Q: The target is a hemerythrin-like domain-containing protein from Gammaproteobacteria.

Target sequence: MTGLMQTNNIPQVAMAFMNDVHAEEAELVNRLNELIEQHKKDPSVEAEIDQAMMEWIEHTVAHFERENRLMQETGFPAYSIHAEEHDRALAALNLLHKNWREQRDIVVLAEYVQINWPQWFHDHISTMDTVTALFFQQSGLTV

Starting binder: MKEREERERDEEREERKRERKEEEKEKIIRMFKKFFERFGDENDFDYAIKRLKRRIDKYFDRNYDD

Co-folded model of the target and the binder:
């Protein structure tokens, strides 16, 4: 399936900067998935897979740090819960990357990227990010 | 008997801990409901609340057993 997370399938939240970052992440993951499919024919793409995973993790770290900071600054009541979801997601990504570097297990990587991540991404955005973005909007945040 | 009294005190302490845990969950749920009711799409409201309750339950299971 090309485009695992199409822009029109990403839940939209009340804050534009969050919608922009979610679209950027989906583009990064879609490109990674293209490399995963190419790996069947050309294993030399493994270096490009490494780079794509690093870009995805760096983007995710920056996005979560910004959201966590804004939640603290605005006094979001469920900050600790939302931040723990961020910590768990990053731990999963870092573990996935470590396993890829050590094992080159394309099947495990594909399963996470094609099945587990899209489910988590949709659920996180449509629930926790939705409430968080509404809170940001009502707090008068103008990022 | 002292053993019975100690067991009853331990049971009361554990019950108060459960009550505080549930009160904190309810405060968070009430906040989410207020925001969704005022500013959200009604279809998204039911879905989000159901899933948030589950994730809030799991969070407290991981973090309030200390």
């Amino acid at each position: 399936m090309t485009g695992l997370m199409q822009t029109n399938n990403i839940p939209q939240v009340a804050m534009a900067f969050m919608n922009d970052v979610h679209a950027e992440e989906a583009e990064l993951v879609n490109r990674l998935n293209e490399l995963i499919e190419q790996h069947k024919k050309d294993p030399s793409v493994e270096a490009e897979i490494d780079q794509a995973m690093m870009e995805w993790i760096e983007h995710t770290v920056a996005h979560f740090e910004r959201e966590n900071r804004l939640m603290q600054e605005t006094g979001f009541p469920a900050y600790s819960i939302h931040a723990e979801e961020h910590d768990r997601a990053l731990a999963a990504l870092n573990l996935l990357h470590k396993n890829w570097r050590e094992q080159r297990d394309i099947v495990v990587l594909a399963e996470y990227v094609q099945i587990n991540w899209p489910q988590w991404f949709h659920d996180h955005i449509s629930t926790m990010d939705t409430v968080t973005a509404l809170f940001f909007q009502q707090s008068g945040l103008t990022v | 008997m002292k053993e019975r009294e100690e067991r009853e005190r331990d049971e009361e302490r554990e019950e108060r801990k459960r009550e505080r845990k549930e009160e904190e969950k309810e405060k968070i749920i009430r906040m989410f409901k207020k925001f969704f009711e005022r500013f959200g799409d009604e279809n998204d409201f039911d879905y989000a609340i159901k899933r948030l309750k589950r994730r809030i339950d799991k969070y407290f299971d991981r973090n309030y057993d200390d």

All structures and outcomes here are computational predictions, assessed at the interface, rather than measurements.

What does I56V+Y59D do to the binder?

A: Binder I56 grazes target I81, while Y59 rests against target S80, I81 and E84. The variant underperforms in silico, so the starting design remains the parent. It has no reliable pose. Replacing a ring with an acid near target E84 may be unfavorable, but the changes are not separated.

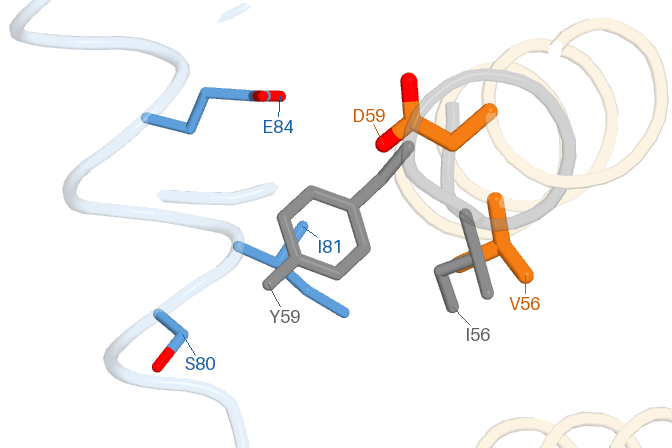
Y59D and I56V are overlaid on the parent's pose, with old side chains gray, new ones orange, and target S80, I81 and E84 blue. Throughout, dashed lines are the polar contacts of just the one model drawn; the text goes by what most predictions agree on, which may be fewer bonds.

Q: What about I56T alone, at that glancing contact with target I81?

A: It outperforms the parent by a wide margin in silico and replaces it. T56 sits against target I81, while binder F39 loses contact with target Q138. The smaller side chain may let the helix settle more comfortably.

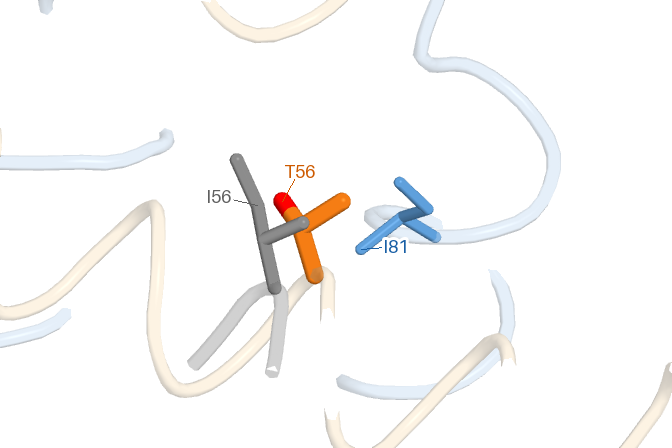
I56T is shown beside target I81.

Q: How does E11P+F35M fare?

A: Binder E11 has no consistent target contact, whereas F35 lies against target V131, L134, F135 and Q138. The pair is predicted to be advantageous and is carried forward. M35 keeps those partners, and P11 gains none. Flexible methionine may fit this largely hydrophobic patch better, though neither change can be credited alone.

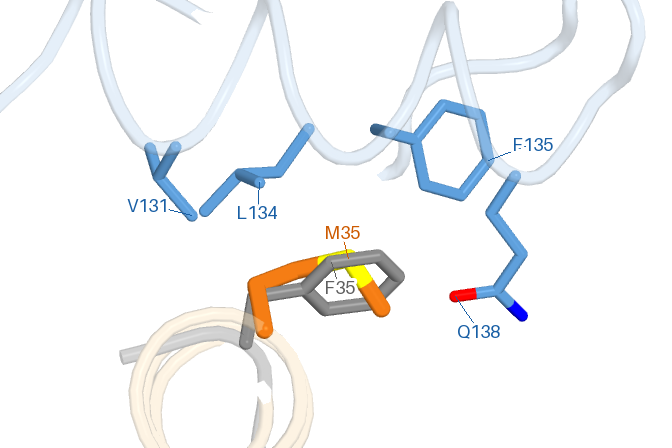
F35M is shown with target V131, L134, F135 and Q138.

Q: And F32V+A48Y?

A: Binder F32 contacts target A78 and V131, and A48 brushes target S126 and T127. The variant is expected to be a much weaker binder and is dropped. It cannot be placed reliably. Valine may leave a cavity, tyrosine may crowd the interface, or both.

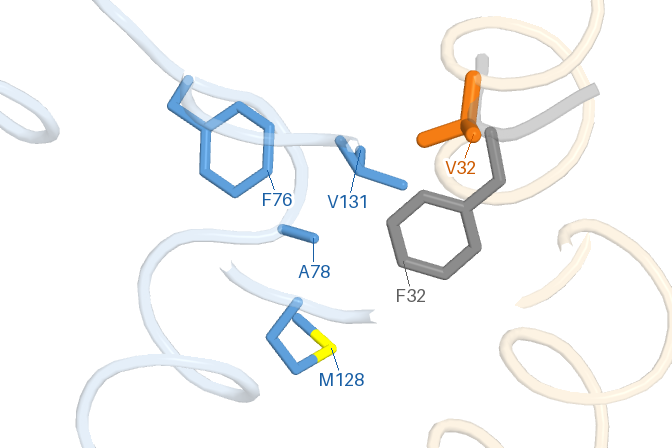
F32V is shown with target F76, A78, M128 and V131.

Q: What happens with F45A+K53I?

A: Neither original residue consistently touches the target. This variant outperforms the parent in silico and takes its place. The new residues make no lasting contact either, but binder I28 gains target P77 and A78, and binder F36 gains target L134. One or both changes may act indirectly, by adjusting how the binder's helices sit.

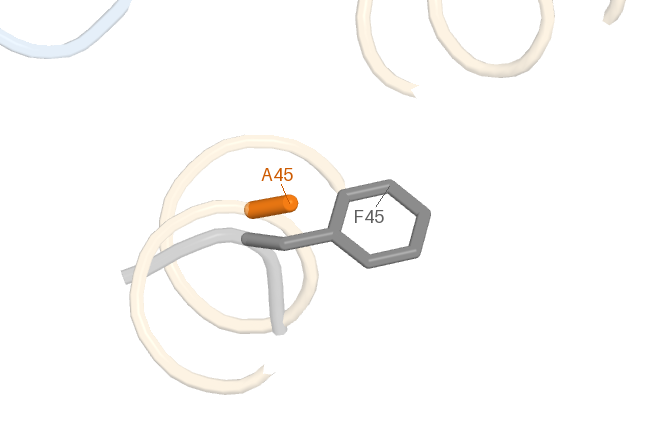
F45A is shown, with no target residue near enough to draw.

Q: What does I28E do?

A: Binder I28 nestles against target P77, A78 and I81. The change is predicted to be severely damaging, so the parent stays. No dependable pose emerges, plausibly because burying a charge against this nonpolar patch is costly.

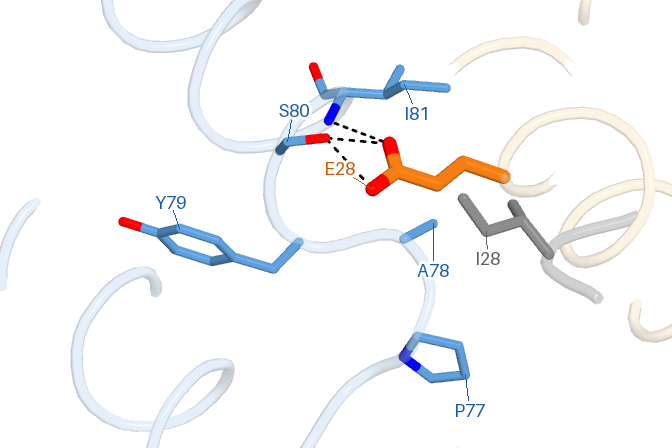
I28E is shown with target P77, A78, Y79, S80 and I81.

Q: How about R51Y?

A: Binder R51 forms a salt bridge with target D123 and leans on target T127. The variant performs about like the parent in silico and is not adopted. Y51 touches both partners without the salt bridge, and binder R55 loses its bonds to them. Contact from the ring may offset the lost polar interactions.

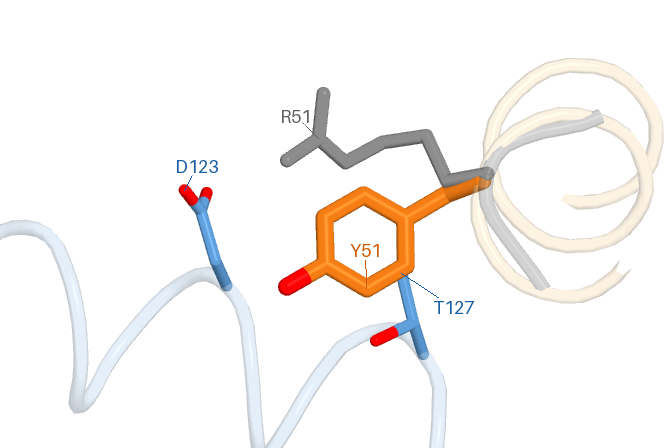
R51Y is shown with target D123 and T127.

Q: And R38E+R55S?

A: Binder R38, in the loop, has no regular target partner. R55 makes salt bridges with target E85 and D123 and a hydrogen bond to target T127. The pair is predicted to be tolerated without benefit, leaving the parent in place. E38 stays out of contact and S55 only skims target E85. The arginine's bonds may bring little net gain, as is common where water competes.

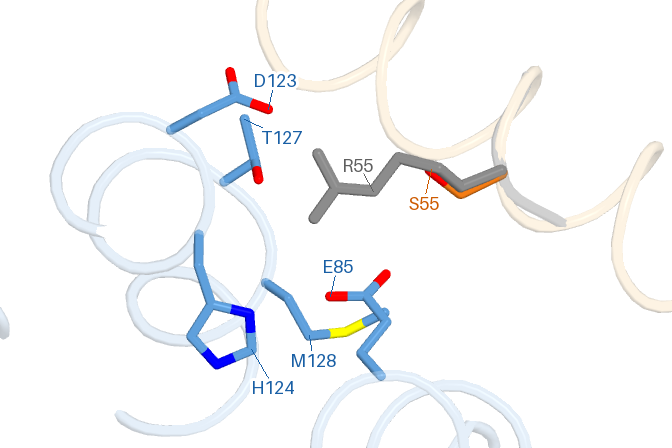
R55S is shown with target E85, D123, H124, T127 and M128.

Q: What comes of N63K?

A: Binder N63 hydrogen-bonds to target E84. Predicted binding is essentially unchanged, and the parent is kept. K63 finds no stable partner, suggesting that the hydrogen bond is dispensable.

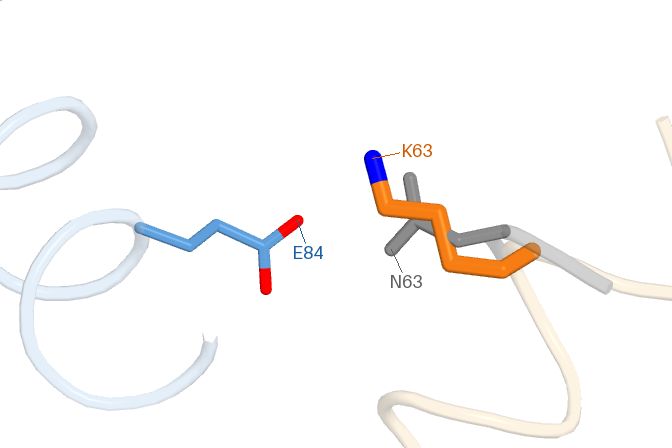
N63K is shown beside target E84.

Q: What about R55N?

A: It replaces the arginine linking the binder to target E85, D123 and T127. The change is predicted to be neutral and is not retained. N55 hardly reaches target E85, which again suggests that this polar network contributes little.

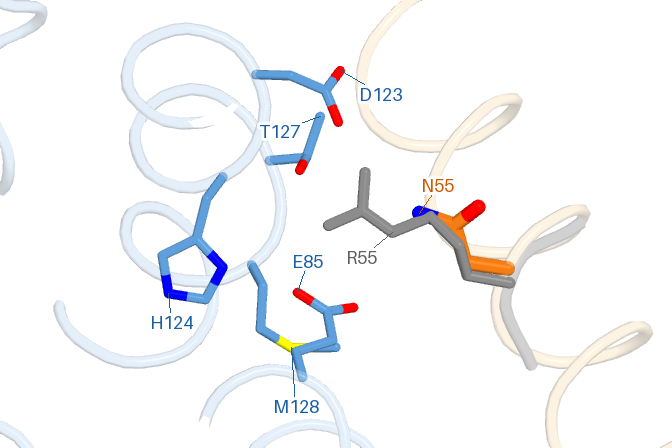
R55N is shown with target E85, D123, H124, T127 and M128.

Q: How does I28A+F36L compare?

A: Binder I28 covers target P77, A78 and I81, and F36 covers target T130, V131 and L134. The variant underperforms heavily in silico and is discarded. Its placement is uncertain. Both replacements are nonpolar but smaller, so lost bulk at either site could be responsible.

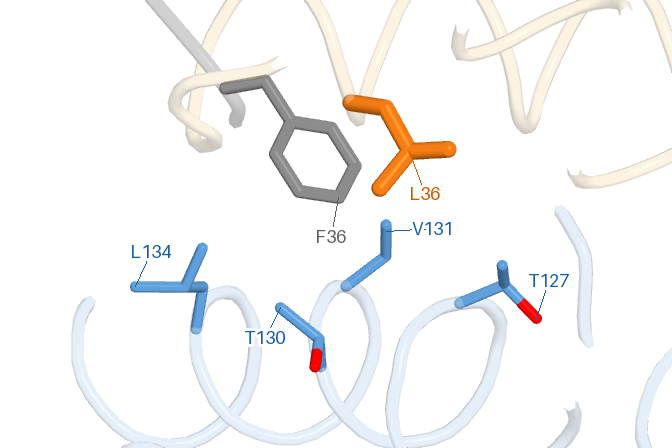
F36L is shown with target T127, T130, V131 and L134.

Q: And Y59R+R62K?

A: Binder Y59 lies along target S80, I81 and E84. R62 pairs with target E84 while sitting near the like charge of target R88. A far weaker binder is expected, so the parent stands. There is no trustworthy pose to inspect. Since lysine preserves the charge at 62, losing the ring at 59 seems the likelier cause, though it is not isolated.

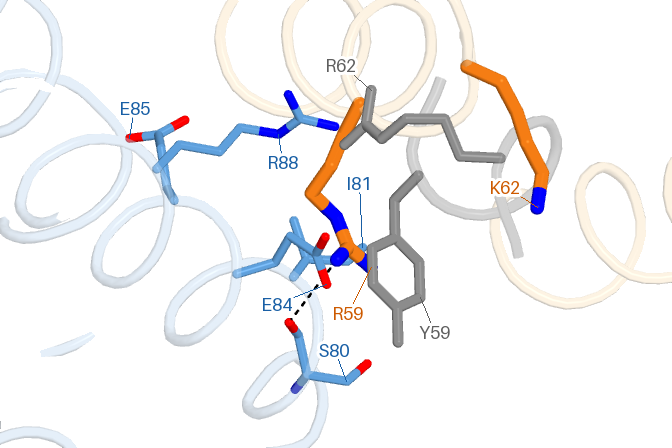
Y59R and R62K are shown with target S80, I81, E84, E85 and R88.

Q: What does M35E+F36K do?

A: Binder M35 meets target V131, L134, F135 and Q138, and F36 meets target T130, V131 and L134. The pair is predicted to be damaging and is left behind. E35 retains only target V131 and L134, and K36 has no lasting contact. Binder F39 picks up target V131, while binder M31 loses target F135. Charged side chains probably suit this hydrophobic surface poorly.

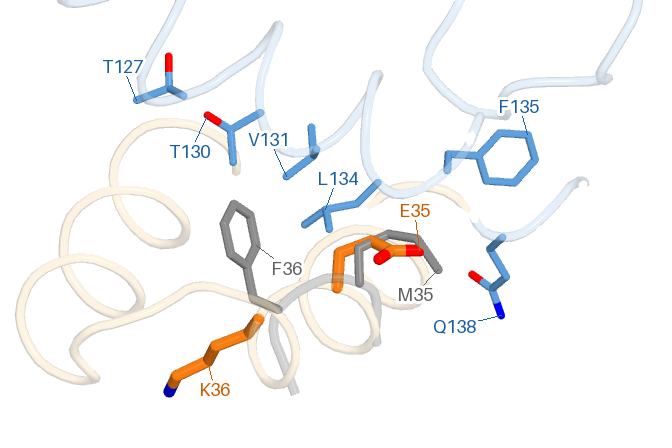
M35E and F36K are shown with target T127, T130, V131, L134, F135 and Q138.

Q: How about A48L+Y59M?

A: Binder A48 now sits against target T127, and Y59 against target S80, I81 and E84. In silico, the variant greatly underperforms the parent, which is kept. L48 only brushes target S126 and T127, and M59 keeps target S80 and I81 but loses E84. Binder R55 also settles against target T127. Methionine may be a poor substitute for the broad ring, or leucine may fit awkwardly.

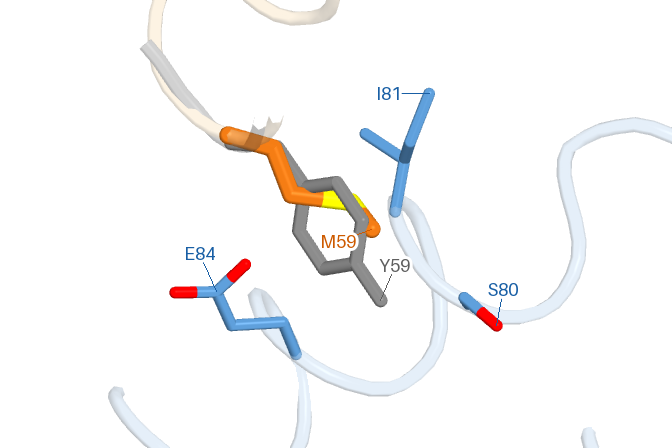
Y59M is shown with target S80, I81 and E84.

Q: What happens with A48I+R62Q?

A: Binder A48 touches target T127, and R62 bridges to target E84 near R88. The pair is predicted to be tolerated, with no gain, and is not carried forward. I48 maintains the contact, while Q62 merely grazes target R88. Position 48 apparently accepts some bulk, and relief from repulsion at 62 may balance the lost salt bridge.

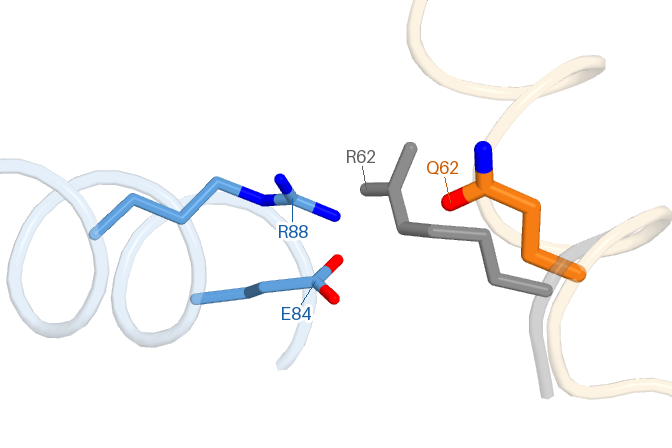
R62Q is shown with target E84 and R88.

Q: And F36M?

A: Binder F36 rests on target T130, V131 and L134. The variant is expected to be a weaker binder and is set aside. M36 holds none of those contacts, suggesting that this site needs the ring's shape as well as its hydrophobicity.

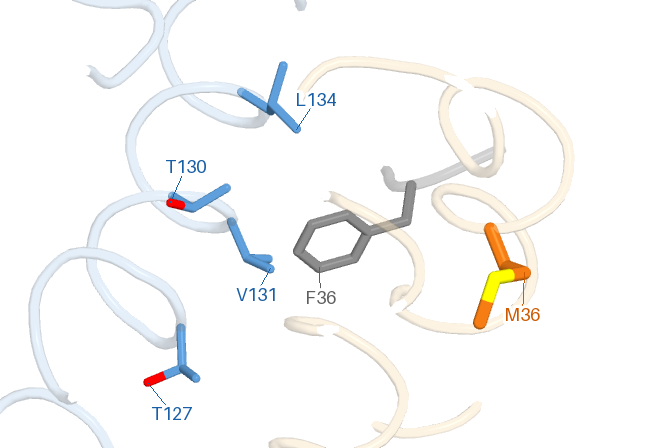
F36M is shown with target T127, T130, V131 and L134.

Q: Which design comes out best overall?

A: The one carrying I56T, E11P+F35M and F45A+K53I. It far outperforms the start in silico, and its interface is confidently predicted.

Its sequence is: MKEREERERDPEREERKRERKEEEKEKIIRMFKKMFERFGDENDADYAIKRLIRRTDKYFDRNYDD

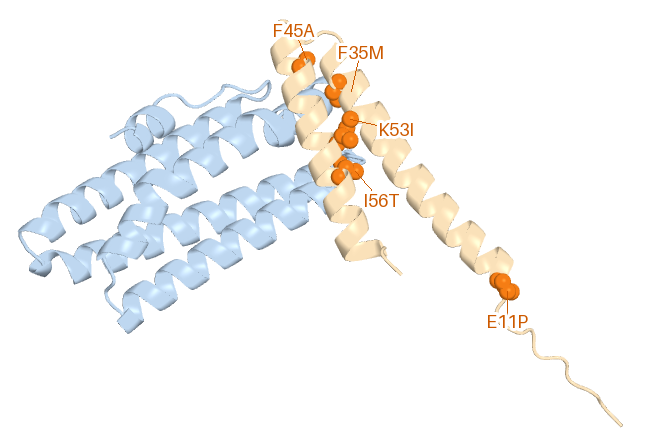
The final complex is shown with the target pale blue, the binder pale orange, and side chains that differ from the start as orange spheres.

Q: What does this target want from a binder?

A: The predictions favor well-fitted, mostly nonpolar contact. On the binder's first helix, that means a substantial aliphatic residue at 28 against target P77, A78 and I81, and phenylalanines at 32 and 36 around target V131. Methionines at 31 and 35 reach target F135. Single changes support I28 and F36, whereas the evidence for F32 and M35 comes from pairs.

On the second helix, the predictions favor threonine at 56 against target I81 and, judging from paired changes, tyrosine at 59 across target S80, I81 and E84. Binder L52 contacts target T127, M128 and V131 but, like M31, is never varied. The polar positions 51, 55, 62 and 63 appear more forgiving, and changes outside the interface may help indirectly.

The predictions argue against putting charge on the hydrophobic patches, shrinking the nonpolar residues at 28 and 32, or giving up the rings at 36 and 59.